# Side-chain swaps in a minibinder against the small subunit of nitrite reductase

The target is the small subunit of a bacterial nitrite reductase (NADH).

Target sequence: MTQALKTRENTDIQQWMTVCTVTDIFPNTGVCALVEGQQVAIFRVQTNGEDKVFALSNYDPFSKANVLSRGILGDRQGVIKVASPIYKQNFNLATGECLDDESVSVPSYPVQIVDGNVQIGV

Starting binder sequence: EEYRLFSDEEVDKIIDEIDKKYGFGEGFDDKDFFITDKKKRKIFYKAYKKAMKEIFPEYFEEQ

Predicted structure:
Amino acid sequence: MTQALKTRENTDIQQWMTVCTVTDIFPNTGVCALVEGQQVAIFRVQTNGEDKVFALSNYDPFSKANVLSRGILGDRQGVIKVASPIYKQNFNLATGECLDDESVSVPSYPVQIVDGNVQIGV
Amino acid sequence: EEYRLFSDEEVDKIIDEIDKKYGFGEGFDDKDFFITDKKKRKIFYKAYKKAMKEIFPEYFEEQ
């Protein structure tokens, strides 16, 4: 069984951890934070004057490196995605599903903005 | 005025331009983009913006 790691849901959340402010992330880029020993890539998507945040594991299973936070954000037919900087595979920012290989995904994390603070569900 | 997200082809060009001119693909450590590493994040952001300006000059006329 080589399915992707389990995605956390809101019902699994023990607490919300503040990791940064939204302005700590340059628009339409990502940063990496250590959250309980896990590298979490956090992306700021700014469109129509609105900020949205998404969180995925920083680990790219194709390159076997923790590089997704420096991936390039894009849109594939209305699906917001990040392209890994190494081999350019695309991951759905909301779900972590690889758009180029349905058998591959990366963990996604609950994430929110509260009073300008970015918080990850743990 | 508003950021737009890039198509697959545009993203490919941005990645290639960043790699070609700045070597960021294999030249960065796995930990280079931690939120506490402001210098490396700013260097990458400058490279990204420069690549976008060369490939899509009209994108920056929105700001």

All structures are computed, and every statement about binding is a prediction drawn from a modeled interface rather than a measurement.

1. Glu2Tyr + Phe34Tyr + Tyr48Leu is predicted to leave binding essentially unchanged. Binder Phe34 lies against target Cys32, Ala33, Leu34 and Gln39, whereas tyrosine retains only Cys32. Binder position 2 leaves target Asn48, and the smaller Leu48 only grazes target Thr29 and Ile72. These losses appear tolerable together, but the starting sequence remains the working design.

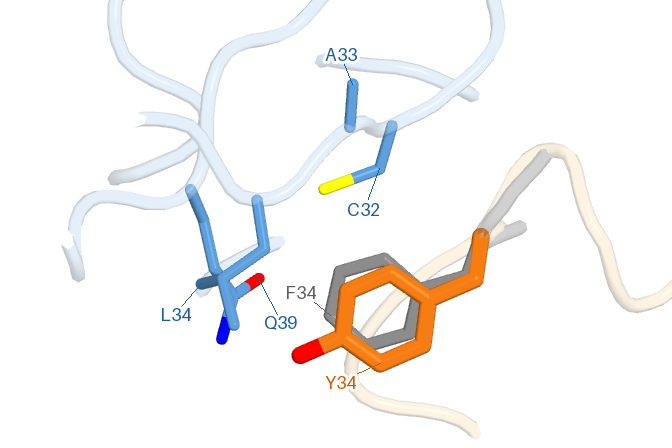
Phe34Tyr beside target Cys32, Ala33, Leu34 and Gln39, with the old side chain in gray, the new one in orange and target residues in blue. These views use one predicted model apiece and draw its polar contacts as dashes; a bond that most other predictions lack is treated as absent in the text.

2. Asp12Gln + Phe33Glu + Ile35Leu + Lys42Thr is expected to reduce affinity and is not kept. The variant cannot be placed reliably, so only the old contacts offer clues. Binder Phe33 and Ile35 form backbone hydrogen bonds with target Cys32, and their side chains meet target Arg70 and Val31, respectively. Disturbing this loop may be the cost.

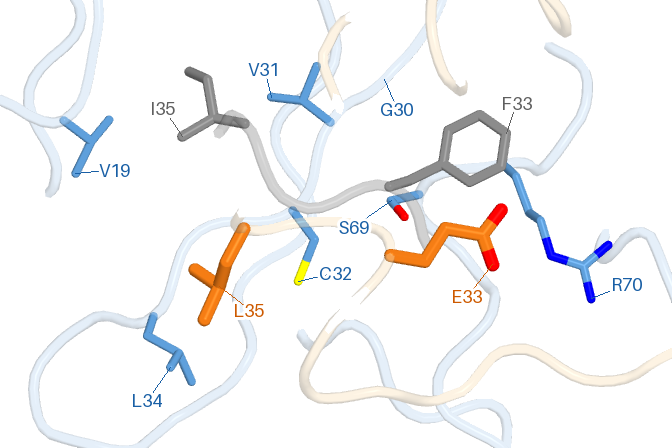
Ile35Leu and Phe33Glu near target Val31, Cys32 and Arg70, with the variant laid onto the earlier design's pose.

3. Lys31Pro + Phe33Lys + Arg41Asn + Tyr48Leu is predicted to improve binding and becomes the working design. In the binder's second helix, Arg41 hydrogen-bonds to the backbone of target Asp24; the shorter asparagine instead bonds to target Arg70 and rests against Phe26. Binder position 33 disengages, while binder Asp29 gains a salt bridge to Arg70. Removing a positive charge near that arginine plausibly helps, although no swap is isolated.

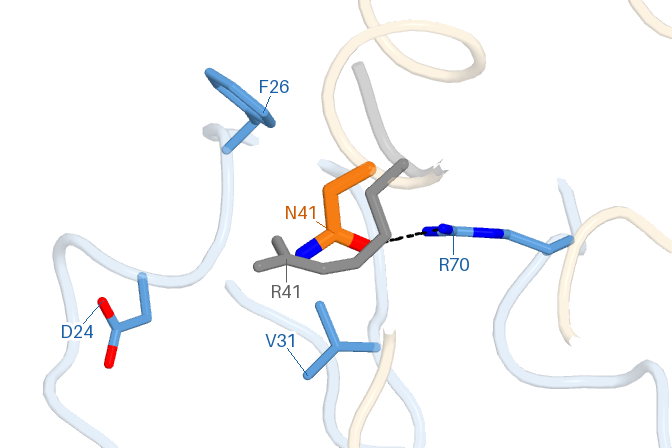
Arg41Asn among target Asp24, Phe26, Val31 and Arg70.

4. For Gly27Phe + Thr36Ser, the predicted effect is strongly positive, and both swaps are carried forward. Binder Ser36 preserves threonine's contact with target Val31 and its hydrogen bonds to Cys32. Binder Phe27 adds a backbone hydrogen bond to target Arg70. Nearby, binder Phe24 now reaches target Ile72, and binder Phe28 reaches target Val67 and Pro85. Replacing a flexible glycine may settle this loop onto the nonpolar surface.

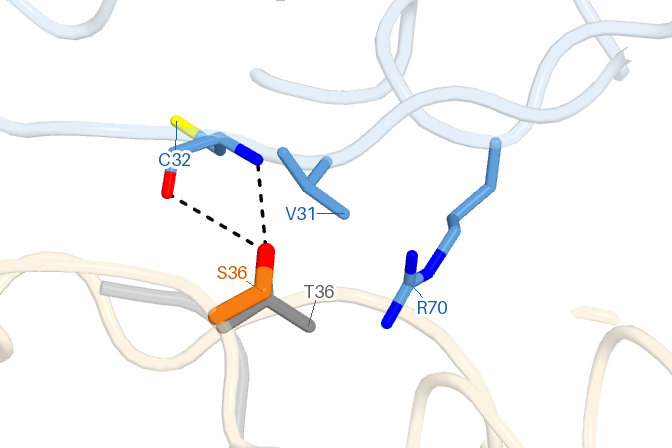
Thr36Ser beside target Val31, Cys32 and Arg70.

5. Lys38Glu + Phe44Ile is predicted to impair binding severely and is discarded. Binder Phe44 spans target Thr29, Arg70 and Ile72; isoleucine keeps Arg70 but otherwise sits against Val67, Pro85 and Ile86. Binder Phe24 also loses target Ile72, suggesting that the nonpolar core has shifted. Binder Glu38 gives up lysine's faint contact with target Asp24, whose charge it now shares.

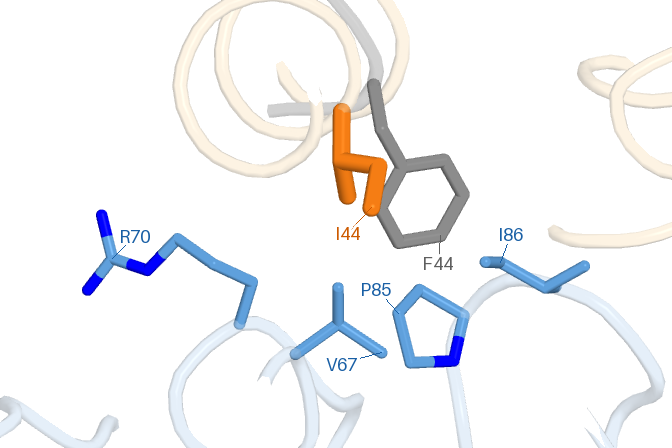
Phe44Ile near target Val67, Arg70, Pro85 and Ile86, with the old binder laid onto the new pose.

6. Val11Trp + Phe28Val + Ile35Trp + Phe44Glu is expected to reduce affinity sharply, and the working design stands. No dependable arrangement of the complex emerges. The swaps put bulky rings where binder Val11 meets target Ile72 and binder Ile35 meets target Cys20 and Ala33. They also shrink binder Phe28 and place a charge at the well-packed position 44. Any of these could be disruptive.

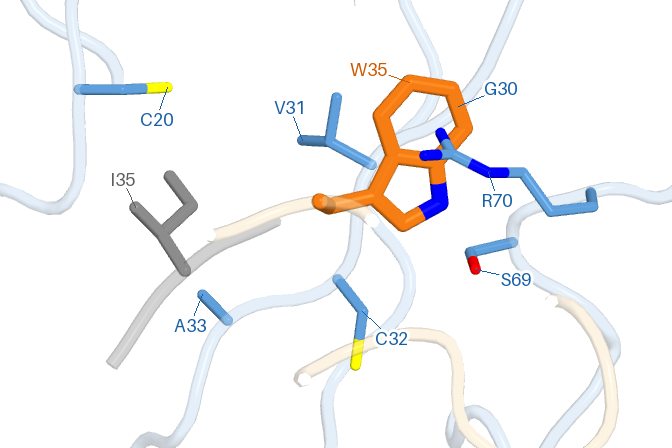
Ile35Trp near target Cys20, Cys32 and Ala33, with the variant laid onto the earlier design's pose.

7. Ile18Gln + Ile35Val has a strongly negative predicted effect and is dropped. Binder Ile35 fits against target Cys20 and Ala33, but valine, one carbon smaller, only skims Cys32 and Ala33. Binder position 18 is marginal to target Ile72 with either residue, yet binder Phe24 moves from Ile72 to Ile86. Both an underfilled site and a polar group beside the core may contribute.

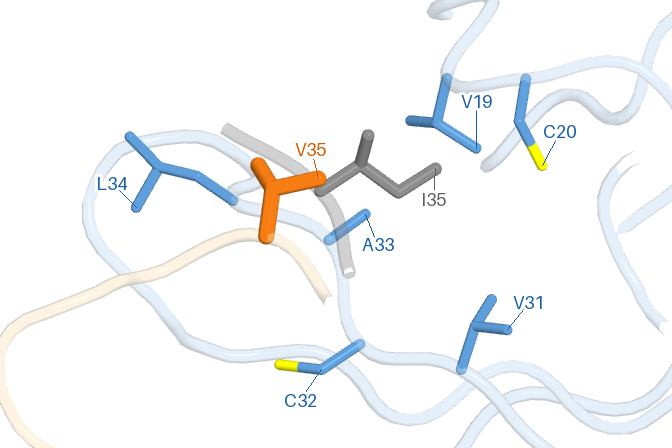
Ile35Val beside target Cys20, Cys32 and Ala33.

8. Ile14Arg + Lys38Tyr + Phe44Tyr + Tyr45Met is predicted to impair binding greatly and is set aside. Its position on the target is uncertain. In the working design, binder Ile14 and Phe44 both contact target Ile72, where a charge or hydroxyl could be costly to bury. Binder Tyr45 covers target Phe26, Pro27 and Thr29, a surface that methionine may fill less well.

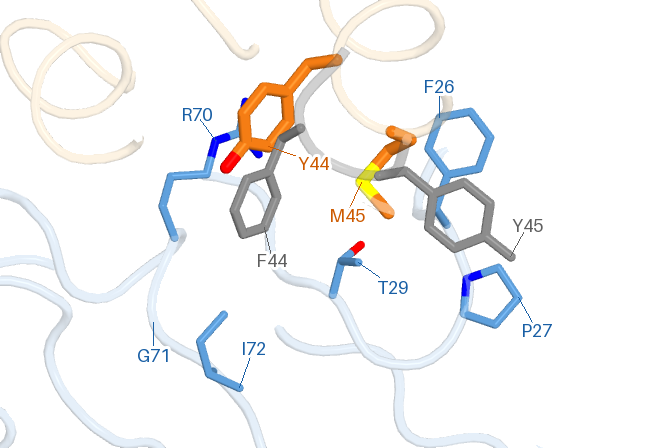
Tyr45Met and Phe44Tyr near target Phe26, Pro27, Thr29, Arg70 and Ile72, with the variant laid onto the earlier design's pose.

9. With Glu2Met + Lys33Leu, affinity is expected to fall steeply, so neither swap is kept. Binder Glu2 hydrogen-bonds to the backbone of target Thr47 and Asn48, while methionine turns to Asn28. Binder Leu33 engages target Cys32 and Arg70, but the salt bridge from binder Asp29 to Arg70 disappears, and binder Phe24 and Phe28 lose nonpolar contacts. The new arrangement of the loop seems to displace a more useful one.

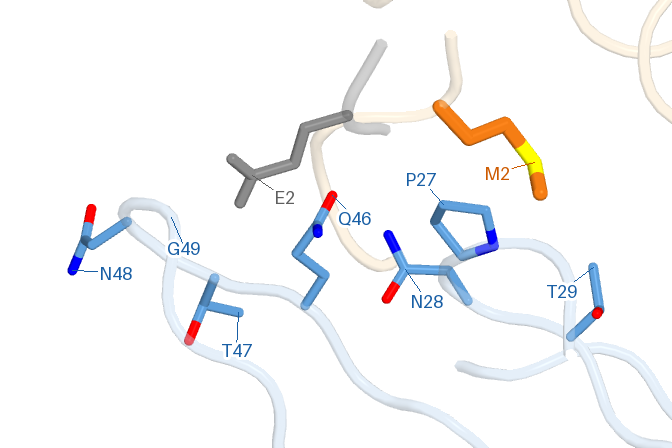
Glu2Met near target Asn28, Gln46, Thr47 and Asn48.

10. Ile15Val + Phe34Ile + Tyr45Met is predicted to impair binding markedly and is not retained. In the binder's first helix, Val15 keeps target Ile72 and Lys88 but no longer reaches Pro85. Binder position 34 loses target Met17 and its backbone hydrogen bond to Leu34. Binder Met45 holds target Phe26 but releases Pro27 and Thr29. Each side chain is smaller, and the losses probably accumulate.

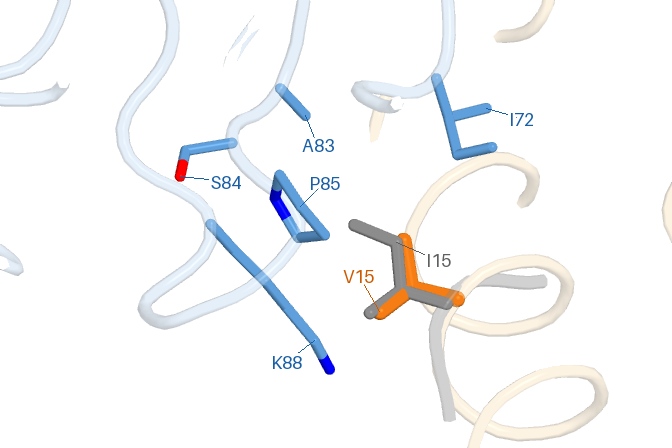
Ile15Val beside target Ile72, Pro85 and Lys88.

11. The predicted effect of Phe24His + Phe27Tyr + Pro31Arg is negative, leaving the working design unchanged. Binder Phe24 lies against target Ile72 and Pro85, whereas the more polar histidine only brushes Pro85 and Ile86. Binder Tyr27 preserves the backbone bond to target Arg70 and adds packing there, and binder position 31 stays peripheral. Lost nonpolar contact at position 24 is the likeliest cause.

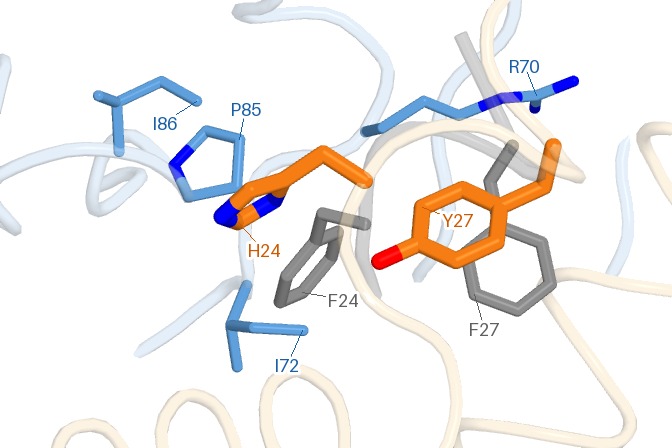
Phe24His and Phe27Tyr near target Arg70, Ile72, Pro85 and Ile86.

12. Glu2Asp + Ser7Asn + Ile55Leu is expected to enhance affinity and becomes the working design. The contacts do not explain the gain. Binder Asp2 gives up glutamate's hydrogen bonds to target Thr47 and Asn48, which suggests that they are dispensable. Binder position 7 remains at the fringe of target Asp75, and position 55 makes no lasting contact with the target.

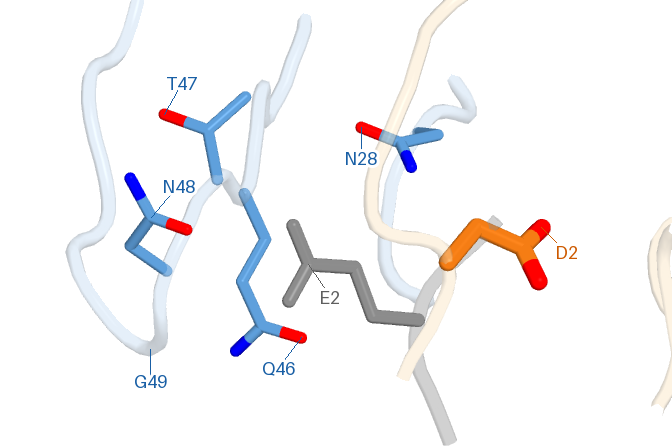
Glu2Asp near target Gln46, Thr47 and Asn48.

13. Tyr3Asn + Phe6Tyr + Asp32Gly + Glu58Gln is predicted to improve binding, and all the swaps are adopted. Binder Tyr3 only grazes target Thr47, but asparagine hydrogen-bonds to Gln46 and forms a backbone bond with Asn28. A small amide plausibly suits this polar patch, though the credit cannot be separated. Binder Tyr6 keeps the backbone bond to target Asp75, positions 32 and 58 gain no contact, and binder Leu48 settles against target Ile72.

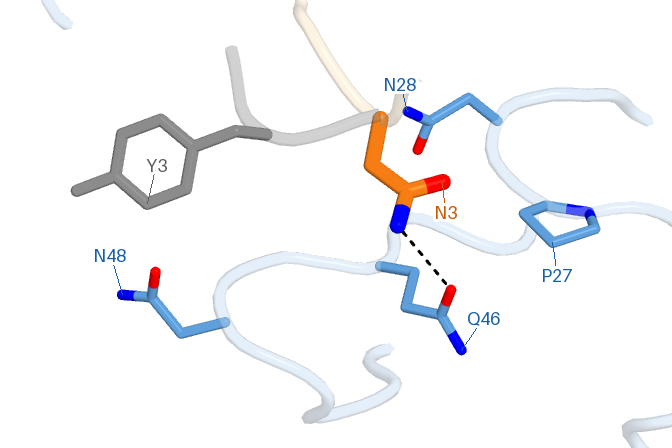
Tyr3Asn near target Pro27, Asn28, Gln46 and Asn48.

14. Tyr6Phe + Phe28Leu + Pro31Asn + Lys33Leu is expected to reduce affinity and is discarded. Binder Leu28 retains target Val67 and Arg70 but misses Pro85 and Ile86, which the phenyl ring reaches. Binder position 31 loses its backbone bond to target Gln39, and binder Phe34 slips from target Met17 and Leu34 to Cys32. As in variant 9, Leu33 accompanies loss of the salt bridge between binder Asp29 and target Arg70.

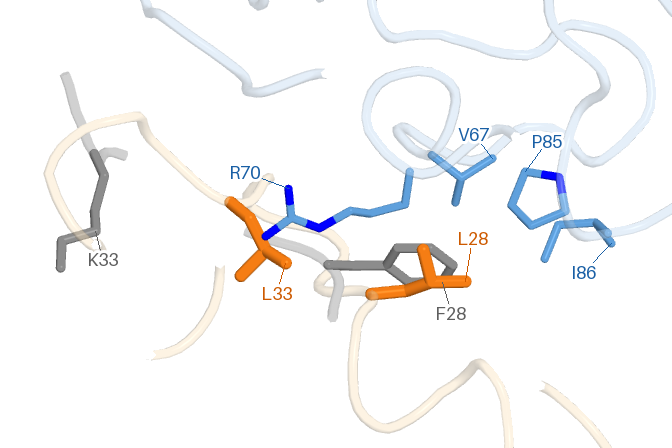
Phe28Leu and Lys33Leu with target Val67, Arg70, Pro85 and Ile86.

15. For Leu5Glu + Leu48Phe, the predicted effect is strongly negative, and the variant is dropped. Binder Leu5 nestles against target Leu73, Gly74 and Ile80. Glutamate abandons these and lies near target Asp75, where like charges should repel. Binder Phe48 still meets target Ile72, but binder Phe44 no longer does, so crowding may add to the penalty.

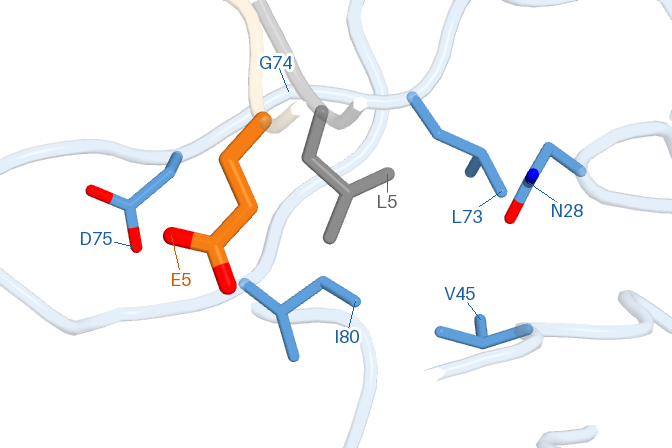
Leu5Glu near target Leu73, Gly74, Asp75 and Ile80.

16. Phe34Met + Lys38Ile + Lys40Leu + Asn41Gln is predicted to impair binding and is not carried forward. Binder Gln41 trades the hydrogen bond to target Arg70 for one to the backbone of Asp24, as the earlier arginine had, so a short side chain may better suit Arg70. Binder Met34 keeps its backbone bond to target Leu34 but loses Met17. Binder positions 38 and 40 contribute little contact before or after.

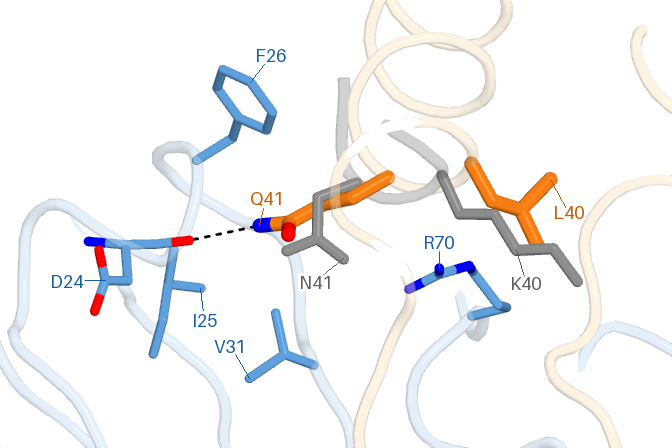
Asn41Gln and Lys40Leu near target Asp24, Phe26, Val31 and Arg70.

17. Asn3Gln + Asp12Phe + Phe24Pro + Phe34His is expected to reduce affinity greatly, and the working design stays. The model finds no trustworthy binding mode. The swaps remove binder Phe24 from target Ile72 and Pro85, and binder Phe34 from target Met17. They also lengthen the binder amide that bonds to target Gln46 and remove an acid beside target Lys88. Their individual costs are unknown.

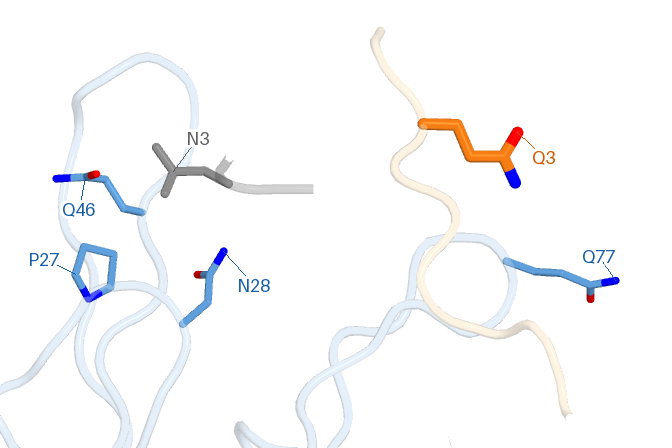
Asn3Gln near target Asn28 and Gln46, with the variant laid onto the earlier design's pose.

18. Asp8Gln + Ile35Ala has a negative predicted effect and is not kept. Binder Asp8 forms salt bridges with target Arg76 and Lys81, whereas neutral glutamine hydrogen-bonds only to Arg76. Binder Ala35, like valine before it, falls short of target Cys20. Lost charge pairing and lost packing probably both matter.

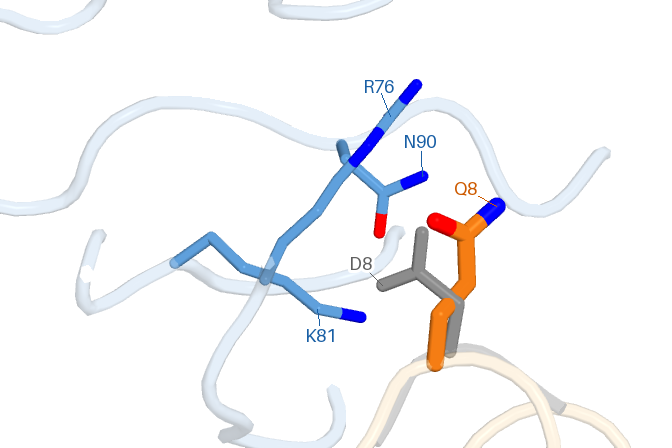
Asp8Gln near target Arg76, Lys81 and Asn90.

The best design overall is variant 13, which accumulates the swaps of variants 3, 4, 12 and 13. Its modeled interface is confident, and it is predicted to bind far better than the starting design.

Final binder sequence: EDNRLYNDEEVDKIIDEIDKKYGFGEFFDDPGKFISDKKKNKIFYKALKKAMKELFPQYFEEQ

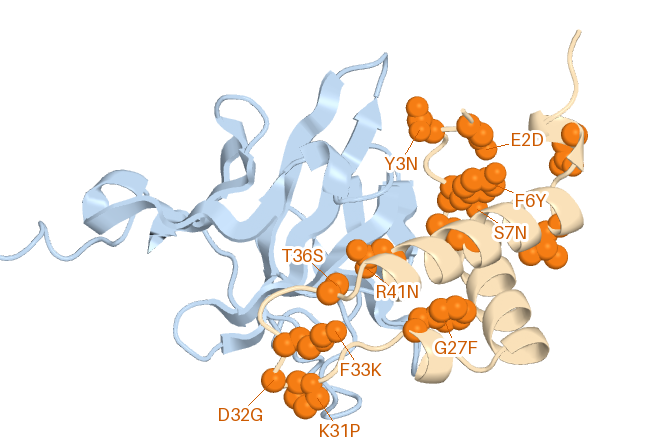
The final complex, with the target in pale blue, the binder in pale orange and side chains that differ from the start as orange spheres.

Because the swaps come in groups, the preferences at single positions are inferences. The predictions favor close nonpolar coverage of target Ile72, Pro85 and their neighbors, supplied by binder Val11, Ile14, Ile15, Phe24, Phe28, Phe44 and Leu48. At the edges, they favor binder Leu5 against target Leu73 and Ile80, Phe34 against target Met17, Ile35 against target Cys20 and Ala33, and Tyr45 against target Phe26.

Around this core, the predictions favor acids facing the target's basic residues: binder Asp8 for Arg76 and Lys81, Asp16 for Lys88, and Asp29 for Arg70. Short amides suit binder positions 3 and 41, which face target Gln46 and Arg70. The favored design also uses backbone hydrogen bonds from binder Tyr6, Phe27, Phe34 and Ser36 to target Asp75, Arg70, Leu34 and Cys32, respectively.

The changes to avoid, according to the predictions, are smaller or more polar side chains in the core, any of the tested replacements for binder Ile35 or Phe44, an acid at position 5 beside target Asp75, and leucine at position 33, which coincides with a rearranged binder loop.